# Nanobody mutations at a helix-and-loop surface of AdhR

The nanobody covers a surface of the bacterial HTH-type transcriptional regulator AdhR formed by the end of one helix, the loop that follows it and the start of the next helix, together with a neighbouring strand. Hydrophobic side chains lie here among acidic and basic ones.

Target sequence: MNYHIGEFSKKVELSIDTLRYYEKIGLIHPERDDINRRIYCERDISWLNFIFRLKATNMPIKQIQYYSKLRYMGDITLKERLKLLEKQMNRLHIQKNNIEENILHLERKIGIYKEKIKKQEVNK

Starting nanobody sequence: QWQLVESGGGLVQAGGSLRLSCTASGFTLRNFDVGWYRQTAGNEREWVAFIFSNGDTVYADSVKGRFTISRDNAKNTVYLQMNSLKPEDTAVYYCAAMRPSRGDSDSSPYLYWGQGTPVTVSS

Computed backbone of the complex, before any changes:
């Protein structure tokens, strides 16, 4: 099913200005009809959803733009696209380990304070 | 009838430059995405540079900063300016045109391929 920009804006819950901006910076590349209107399809919805997942991983915007260009080239760039995703996965693992370490340190401190408070109540 | 013709290949010394041309006849390149590719004997064809119909470009890591792809729609031609050439750039260079792809799962073939132009970079 094809959508013009107004219908597509409602479908994906993004403003028309946001969609135009995404096109300007190369994140999306909609087709045009005979009178030069933008046409979007279901694959554009799937692609936008994936862009949002990449953004949620804090992937730099320049890398998402590069990924988008490679995607439009088809399967010949699969190796390059995989390399970008593996690099981002590694960044996420590093962040996860840092968060886990910080949680552990904070749990230890909380435990110490709970024991101090508990001892204060008992001695009273 | 419908064809792409590459030209501009040849023998060049390392550090030199070449300009390849890819000209369409029988159809108009204006609305096509165009790529340059290269192939060495016994290996798979690899992409080198790509230019979208809107003028955006993308380059393989091995050629970034040395190669420039451009298009001239009035001449129905796409160019590859190759600077600072290295022996490892030796290959047969092909251009190919395709309609814009819409997805990751689109294995859409290039609609038109050129015959190739050989480039040899001597040390």

All structures and binding effects described here are computed, and none comes from experiment. Residues are numbered sequentially along each chain, without an antibody numbering scheme.

In the starting model, nanobody framework residue Trp47 lies against target Leu70, Met73, Ile76 and Thr77 and hydrogen-bonds to Glu80. CDR2 covers target His29, Tyr66, Lys69, Tyr72 and Met73, while CDR3 forms salt bridges with target Glu31, Asp44 and Arg71. Each mutant is made from, and compared with, the best nanobody so far, called the parent.

## 1. Thr57Asp

Thr57 in CDR2 hydrogen-bonds through its backbone to target Lys69. Replacing it with aspartate leaves computed binding essentially unchanged, and the parent is retained. Asp57 makes the same bond, as is reasonable for a main-chain interaction, and its added charge forms no salt bridge with the lysine.

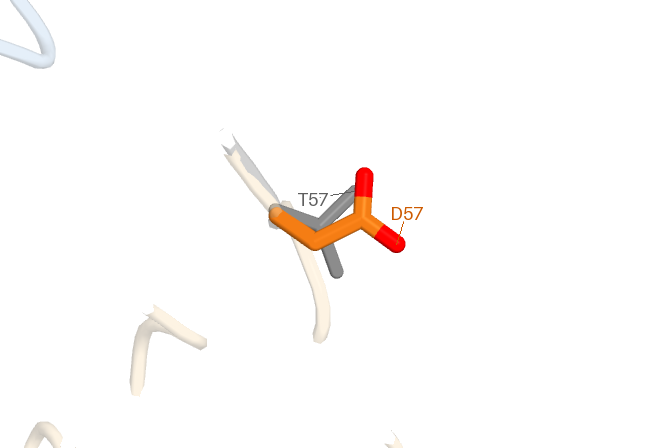
Thr57Asp is shown with the old side chain in gray and the new one in orange; target residues, blue in these close-ups, are here too distant to be drawn. Here and below, any dashes link polar atoms that lie close in one sampled model; the text counts only contacts that most of the models share.

## 2. Phe50Leu/Pro100Ala

Phe50 in CDR2 rests against target Met73, and Pro100 in CDR3 grazes target Glu31. Mutating both is predicted to weaken binding greatly, so the pair is discarded. The complex cannot be modelled reliably. Leucine may cover the methionine less well than an aromatic ring, or alanine may loosen CDR3, but the two effects cannot be separated.

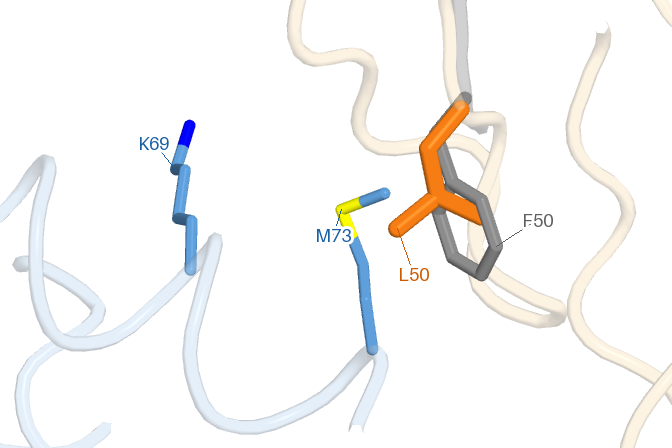
Phe50Leu is shown with target Lys69 and Met73.

## 3. Asp106Tyr/Tyr110Ile

In CDR3, Asp106 makes marginal contact with target Asp75, and Tyr110 with target Met73. Computed binding goes down sharply for the double mutant, and the parent stays. No dependable binding orientation emerges, and the faint original contacts do not explain so large a loss.

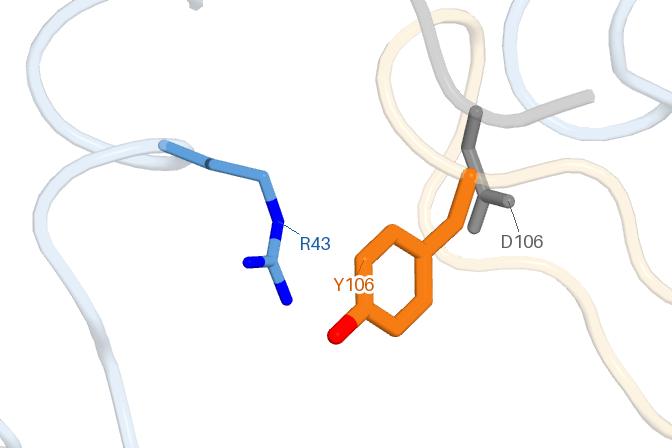
Asp106Tyr is shown with target Arg43.

## 4. Asp33Asn/Met98Arg

Asp33 in CDR1 has no persistent target contact, while Met98 in CDR3 brushes target Tyr72. Together the mutations are predicted to strengthen binding, and this mutant becomes the parent.

Arg98 hydrogen-bonds to the backbone of target Tyr72 and lies against Met73. Nanobody Asn33 just reaches target Tyr72, and nanobody Pro100 settles against target Glu31. Arginine plausibly suits the end of a helix, where exposed carbonyls can accept its hydrogen bonds while its long stem covers nonpolar surface. Removing the charge at position 33 may also contribute, since neither mutation is tested alone.

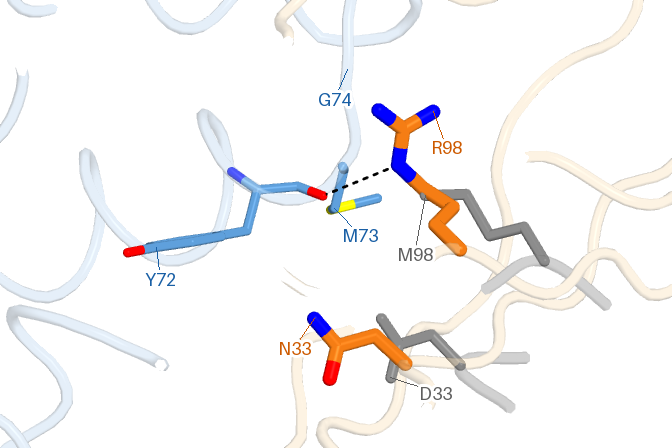
Met98Arg and Asp33Asn are shown with target Tyr72, Met73 and Gly74.

## 5. Ser101Val

Ser101 in CDR3 lightly contacts target Glu31 and Tyr72. With valine in its place, computed binding goes down steeply, and the mutation is dropped. Val101 only skims target Glu31, although nanobody Asp56 gains contact with target Lys69 and nanobody Arg98 bonds to the backbone of target Met73. These contacts do not account for the loss; the loop may need a small, polar residue here.

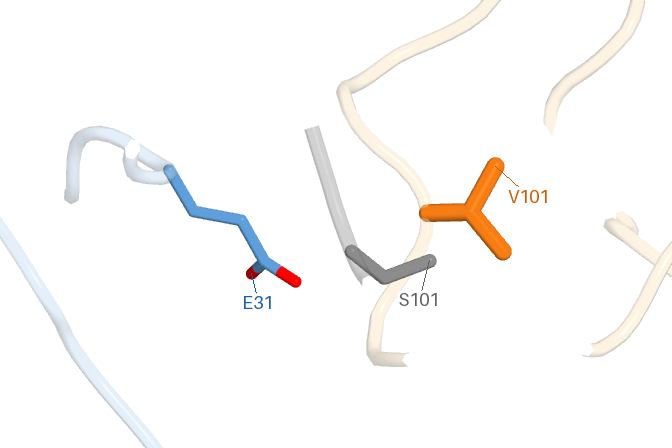
Ser101Val is shown with target Glu31.

## 6. Thr57Glu

Glutamate replaces Thr57, whose backbone bonds to target Lys69. The mutation is predicted to leave binding about the same and is not adopted. Contact with the lysine becomes marginal, while nanobody Ser101 gains a backbone hydrogen bond to target Glu31 and nanobody Asp106 meets target Asp75. These changes may offset one another. Neither acidic side chain offers a predicted advantage at position 57.

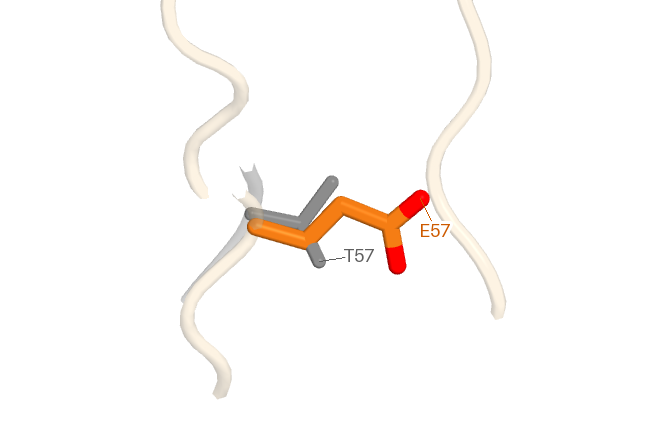
Thr57Glu is shown, with no target residue near enough to draw.

## 7. Asn54Ser

Asn54 in CDR2 sits at the edge of the interface, just reaching target Glu23 and His29. Computed binding goes up with serine, which is carried into the new parent. Ser54 keeps only a light contact with target His29, and nanobody Asp106 now rests against target Asp75. A shorter side chain may fit this edge more easily, but the local contacts give no clear explanation.

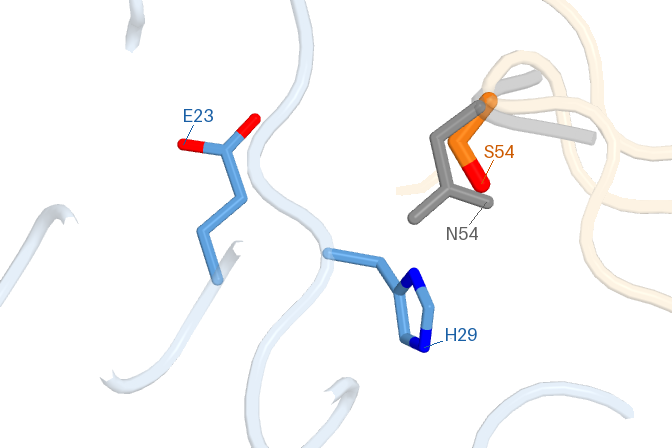
Asn54Ser is shown with target Glu23 and His29.

## 8. Ser105Trp

Ser105 in CDR3 grazes target Arg43. Tryptophan at this position is predicted to weaken binding, so serine is kept. The indole makes no closer contact with the arginine. Meanwhile, nanobody Ser101 loses a hydrogen bond to target Glu31, and nanobody Asp104 no longer lies against target Arg71. The added bulk probably shifts the loop without supplying a useful contact.

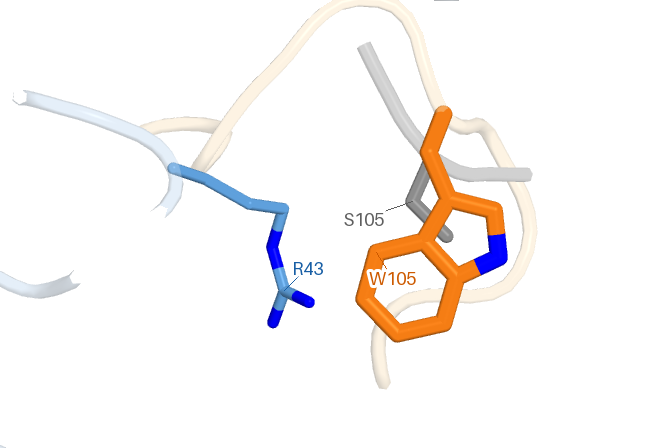
Ser105Trp is shown with target Arg43.

## 9. Phe52Trp/Asp56Lys

In CDR2, Phe52 nests among target His29, Lys69 and Tyr72, while its neighbour Asp56 brushes target Gly26 and His29. Computed binding drops by a large margin, and both mutations are set aside. The mutant cannot be placed on the target with confidence. Tryptophan may overfill the phenylalanine site, or the new lysine may be repelled by target Lys69.

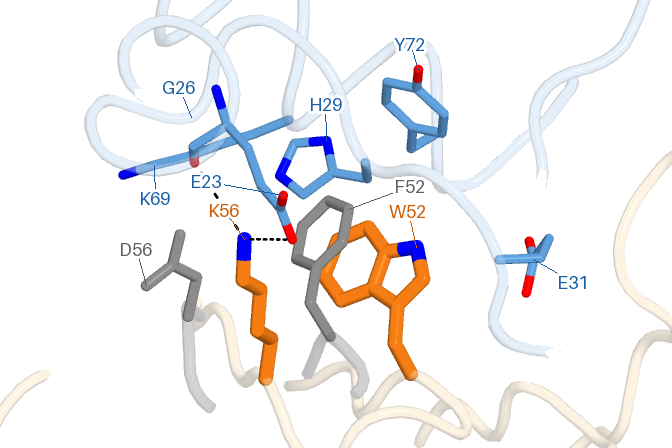
Phe52Trp/Asp56Lys is shown with target Glu23, Gly26, His29, Glu31, Lys69 and Tyr72.

## 10. Asp56Asn

This mutation neutralizes Asp56, which lightly touches target Gly26 and His29, while preserving its size. Computed binding goes down, and the parent stands.

Asn56 hydrogen-bonds to the backbone of target Lys24 and lies against Lys69. In CDR3, Asp104 switches its salt bridge from target Arg43 to Arg81, and Asp106 loses its packing against target Asp75. New local contacts therefore need not help overall. Both mutants that remove the acid at position 56 fare worse, suggesting that negative charge is useful near target Lys69.

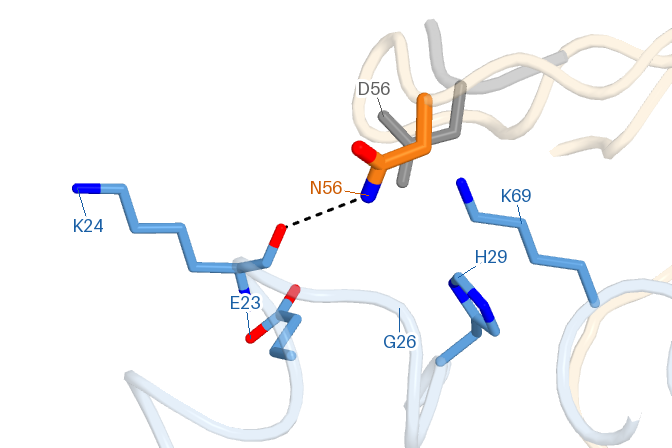
Asp56Asn is shown with target Glu23, Lys24, Gly26, His29 and Lys69.

## 11. Ser101Glu/Ser105Asp

In the parent's CDR3, Ser101 sits against target Glu31 and hydrogen-bonds to it, while Ser105 skims target Arg43. The two acids are predicted to weaken binding and are not kept.

Glu101 leaves target Glu31 and only grazes Arg43, and Asp105 has no lasting target contact. Nanobody Asp104 again trades target Arg43 for Arg81, while nanobody Asp106 moves away from the like charge of target Asp75. Repulsion between the new glutamate and target Glu31 is a plausible cause, although the second mutation may share responsibility.

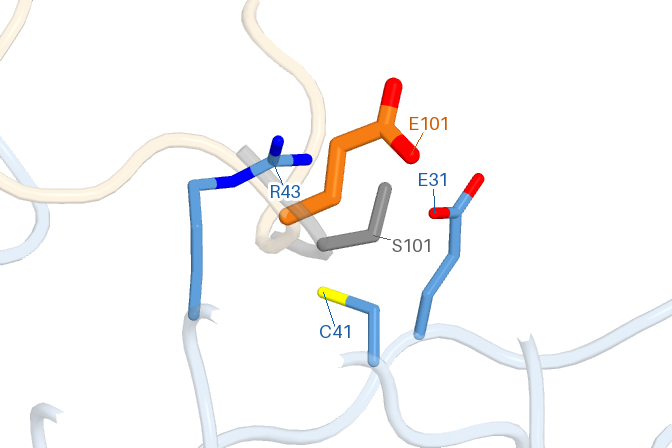
Ser101Glu is shown with target Glu31, Cys41 and Arg43.

## 12. Arg99His

Arg99 in CDR3 lies alongside target Glu31 and forms a salt bridge with it. On mutation to histidine, computed binding goes down, so arginine remains. His99 still contacts the glutamate and hydrogen-bonds to it, but the salt bridge is gone, as is that between nanobody Asp104 and target Arg43. A shorter, mostly neutral side chain is probably a poorer partner for this carboxylate.

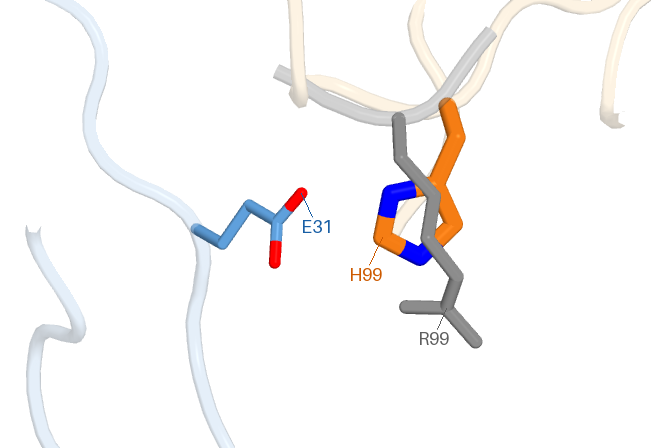
Arg99His is shown with target Glu31.

## 13. Arg98Leu

Arg98 in CDR3 rests on target Met73. Leucine is predicted to weaken binding, and the parent is unchanged. Leu98 merely brushes target Tyr72, while nanobody Asp106 leaves target Asp75 and replaces nanobody Asp104 as the salt-bridge partner of target Arg43. This single mutation supports a role for Arg98 itself, probably through a reach and hydrogen-bonding capacity that neither leucine nor the original methionine matches.

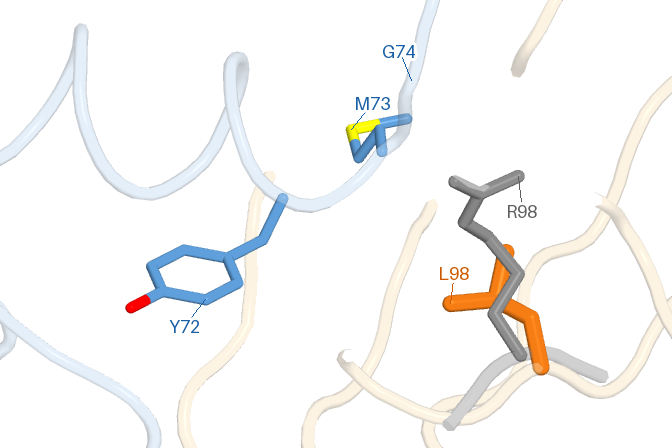
Arg98Leu is shown with target Tyr72, Met73 and Gly74.

## 14. Ser101Trp

Tryptophan replaces Ser101, the hydrogen-bonding partner of target Glu31. Computed binding goes down greatly, and the mutant is discarded. Trp101 contacts target Arg43, Arg71 and Tyr72 and hydrogen-bonds to Asp44, but it abandons Glu31, and nanobody Asp104 loses its packing against target Arg71. Taken with valine and glutamate, this suggests that a small hydroxyl side chain serves the loop better than extra contact area.

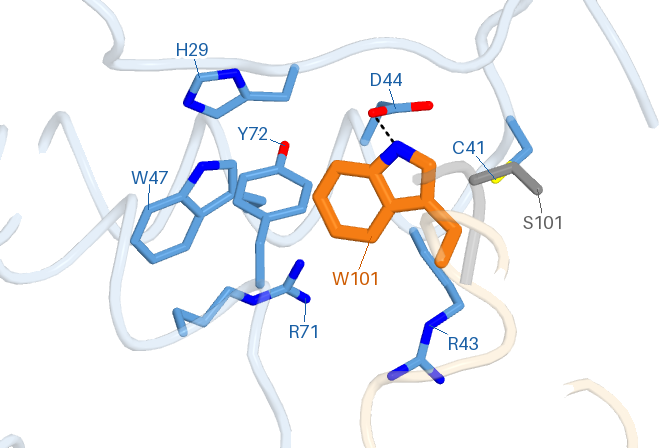
Ser101Trp is shown with target His29, Cys41, Arg43, Asp44, Arg71 and Tyr72.

## 15. Gly103Asp

Gly103 in CDR3 makes glancing contact with target Arg71, Tyr72 and Gly74. Aspartate is predicted to weaken binding, so glycine stays. Asp103 only just reaches target Arg43. Nanobody Ser101 loses its hydrogen bond to target Glu31, and nanobody Asp104 its packing against target Arg71. Glycine may permit a loop shape that a charged side chain disturbs.

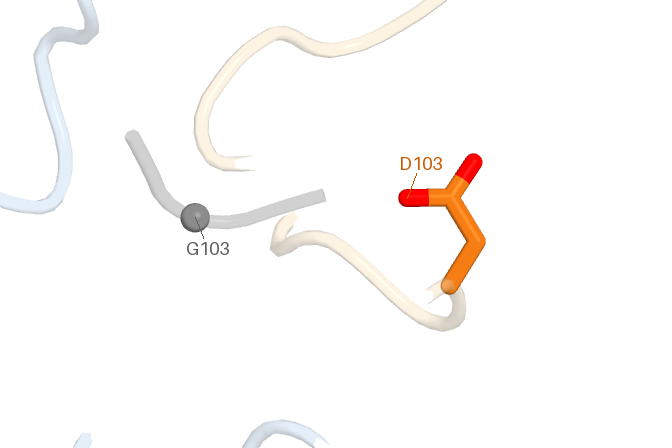
Gly103Asp is shown with the parent superimposed on the new pose and no target residue within drawing distance.

## 16. Arg102Gly

Arg102 in CDR3 pairs with target Glu31 and Asp44 in the starting model but has no persistent target contact in the current parent. With glycine here, computed binding goes up, and the mutant becomes the parent.

Gly102 grazes target Arg43, and nanobody Tyr110 now lies against that arginine and hydrogen-bonds to it. In exchange, nanobody Asp104 loses its salt bridge to target Arg43, and nanobody Arg99 and Asp106 lose packing against target Glu31 and Asp75, respectively. Removing an unpaired positive charge near the target arginine, or adding flexibility, may let the loop settle more favorably.

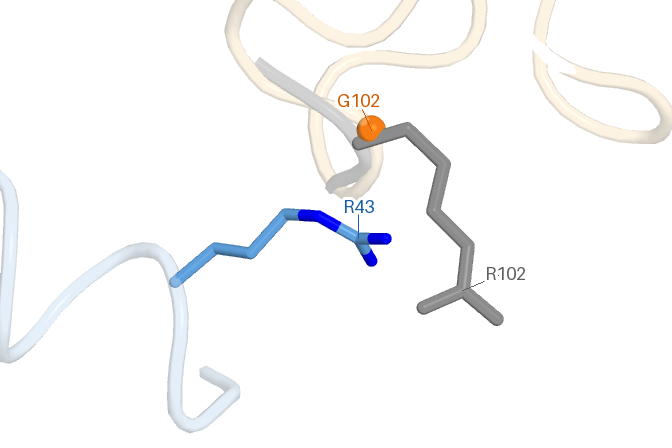
Arg102Gly is shown with target Arg43.

## 17. Asp106Phe/Tyr110Val

Nanobody Asp106 hydrogen-bonds to the backbone of target Asp75 despite their like charges, and nanobody Tyr110 engages target Arg43. Replacing both is predicted to weaken binding severely, and the parent is retained. Neither new residue holds a target contact, and nanobody Arg98 loses its bonds to the backbone of target Tyr72 and Met73 along with its packing against Met73. The polar pair seems to help position CDR3, although their individual contributions are unresolved.

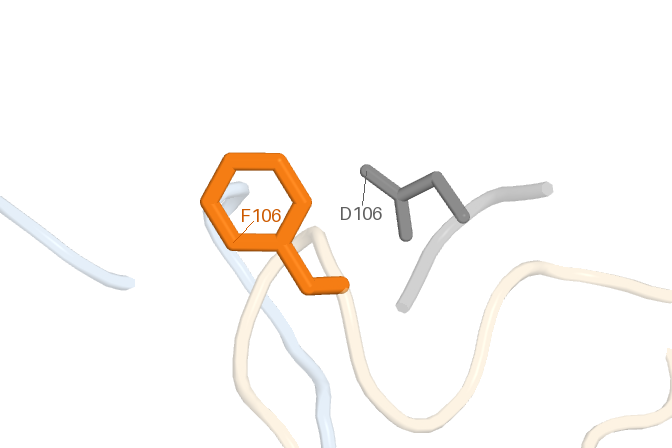
Asp106Phe is shown with the parent overlaid on the new pose and no target residue close enough to include.

## The resulting design and what the target favors

The best design carries Asp33Asn/Asn54Ser/Met98Arg/Arg102Gly. It is predicted to bind far better than the starting nanobody, and its interface is modelled with confidence.

Final nanobody sequence: QWQLVESGGGLVQAGGSLRLSCTASGFTLRNFNVGWYRQTAGNEREWVAFIFSSGDTVYADSVKGRFTISRDNAKNTVYLQMNSLKPEDTAVYYCAARRPSGGDSDSSPYLYWGQGTPVTVSS

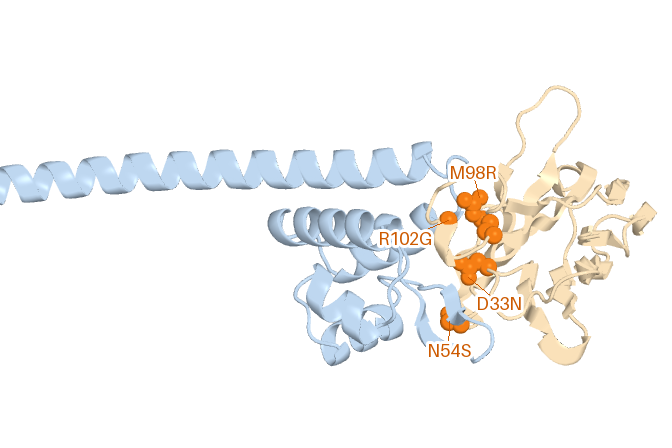
The final complex is shown with AdhR in pale blue, the nanobody in pale orange and the side chains that differ from the start as orange spheres.

The predictions favor an aromatic, hydrophobic nanobody face over the target segment from Tyr66 to Glu80. Nanobody Tyr37, Trp47 and Phe50 cover the patch around target Met73 and Ile76, while nanobody Phe52 and Val58 flank target Lys69. Positions 37, 47 and 58 are never mutated, so their importance is inferred from contacts alone. Nearby, the models prefer serine to asparagine at 54 and aspartate to asparagine at 56, and they tolerate either acid at 57.

In CDR3, the predictions favor arginine at 98 to reach the backbone of target Tyr72 and Met73. Arginine at 99 and serine at 101 engage target Glu31, supported by the intervening proline. Glycine is preferred at 102 and 103, and nanobody Asp104 rests on target Arg71. Nanobody Asp106 and Tyr110, tested only as a pair, supply polar contacts to target Asp75 and Arg43.

The predictions disfavor larger side chains at nanobody position 101, tryptophan at 105, added acids at 101 or 103, loss of the arginine at 98 or 99, and hydrophobic replacement of the 106/110 pair. They also argue for keeping both CDR2 phenylalanines, although that evidence comes only from double mutants.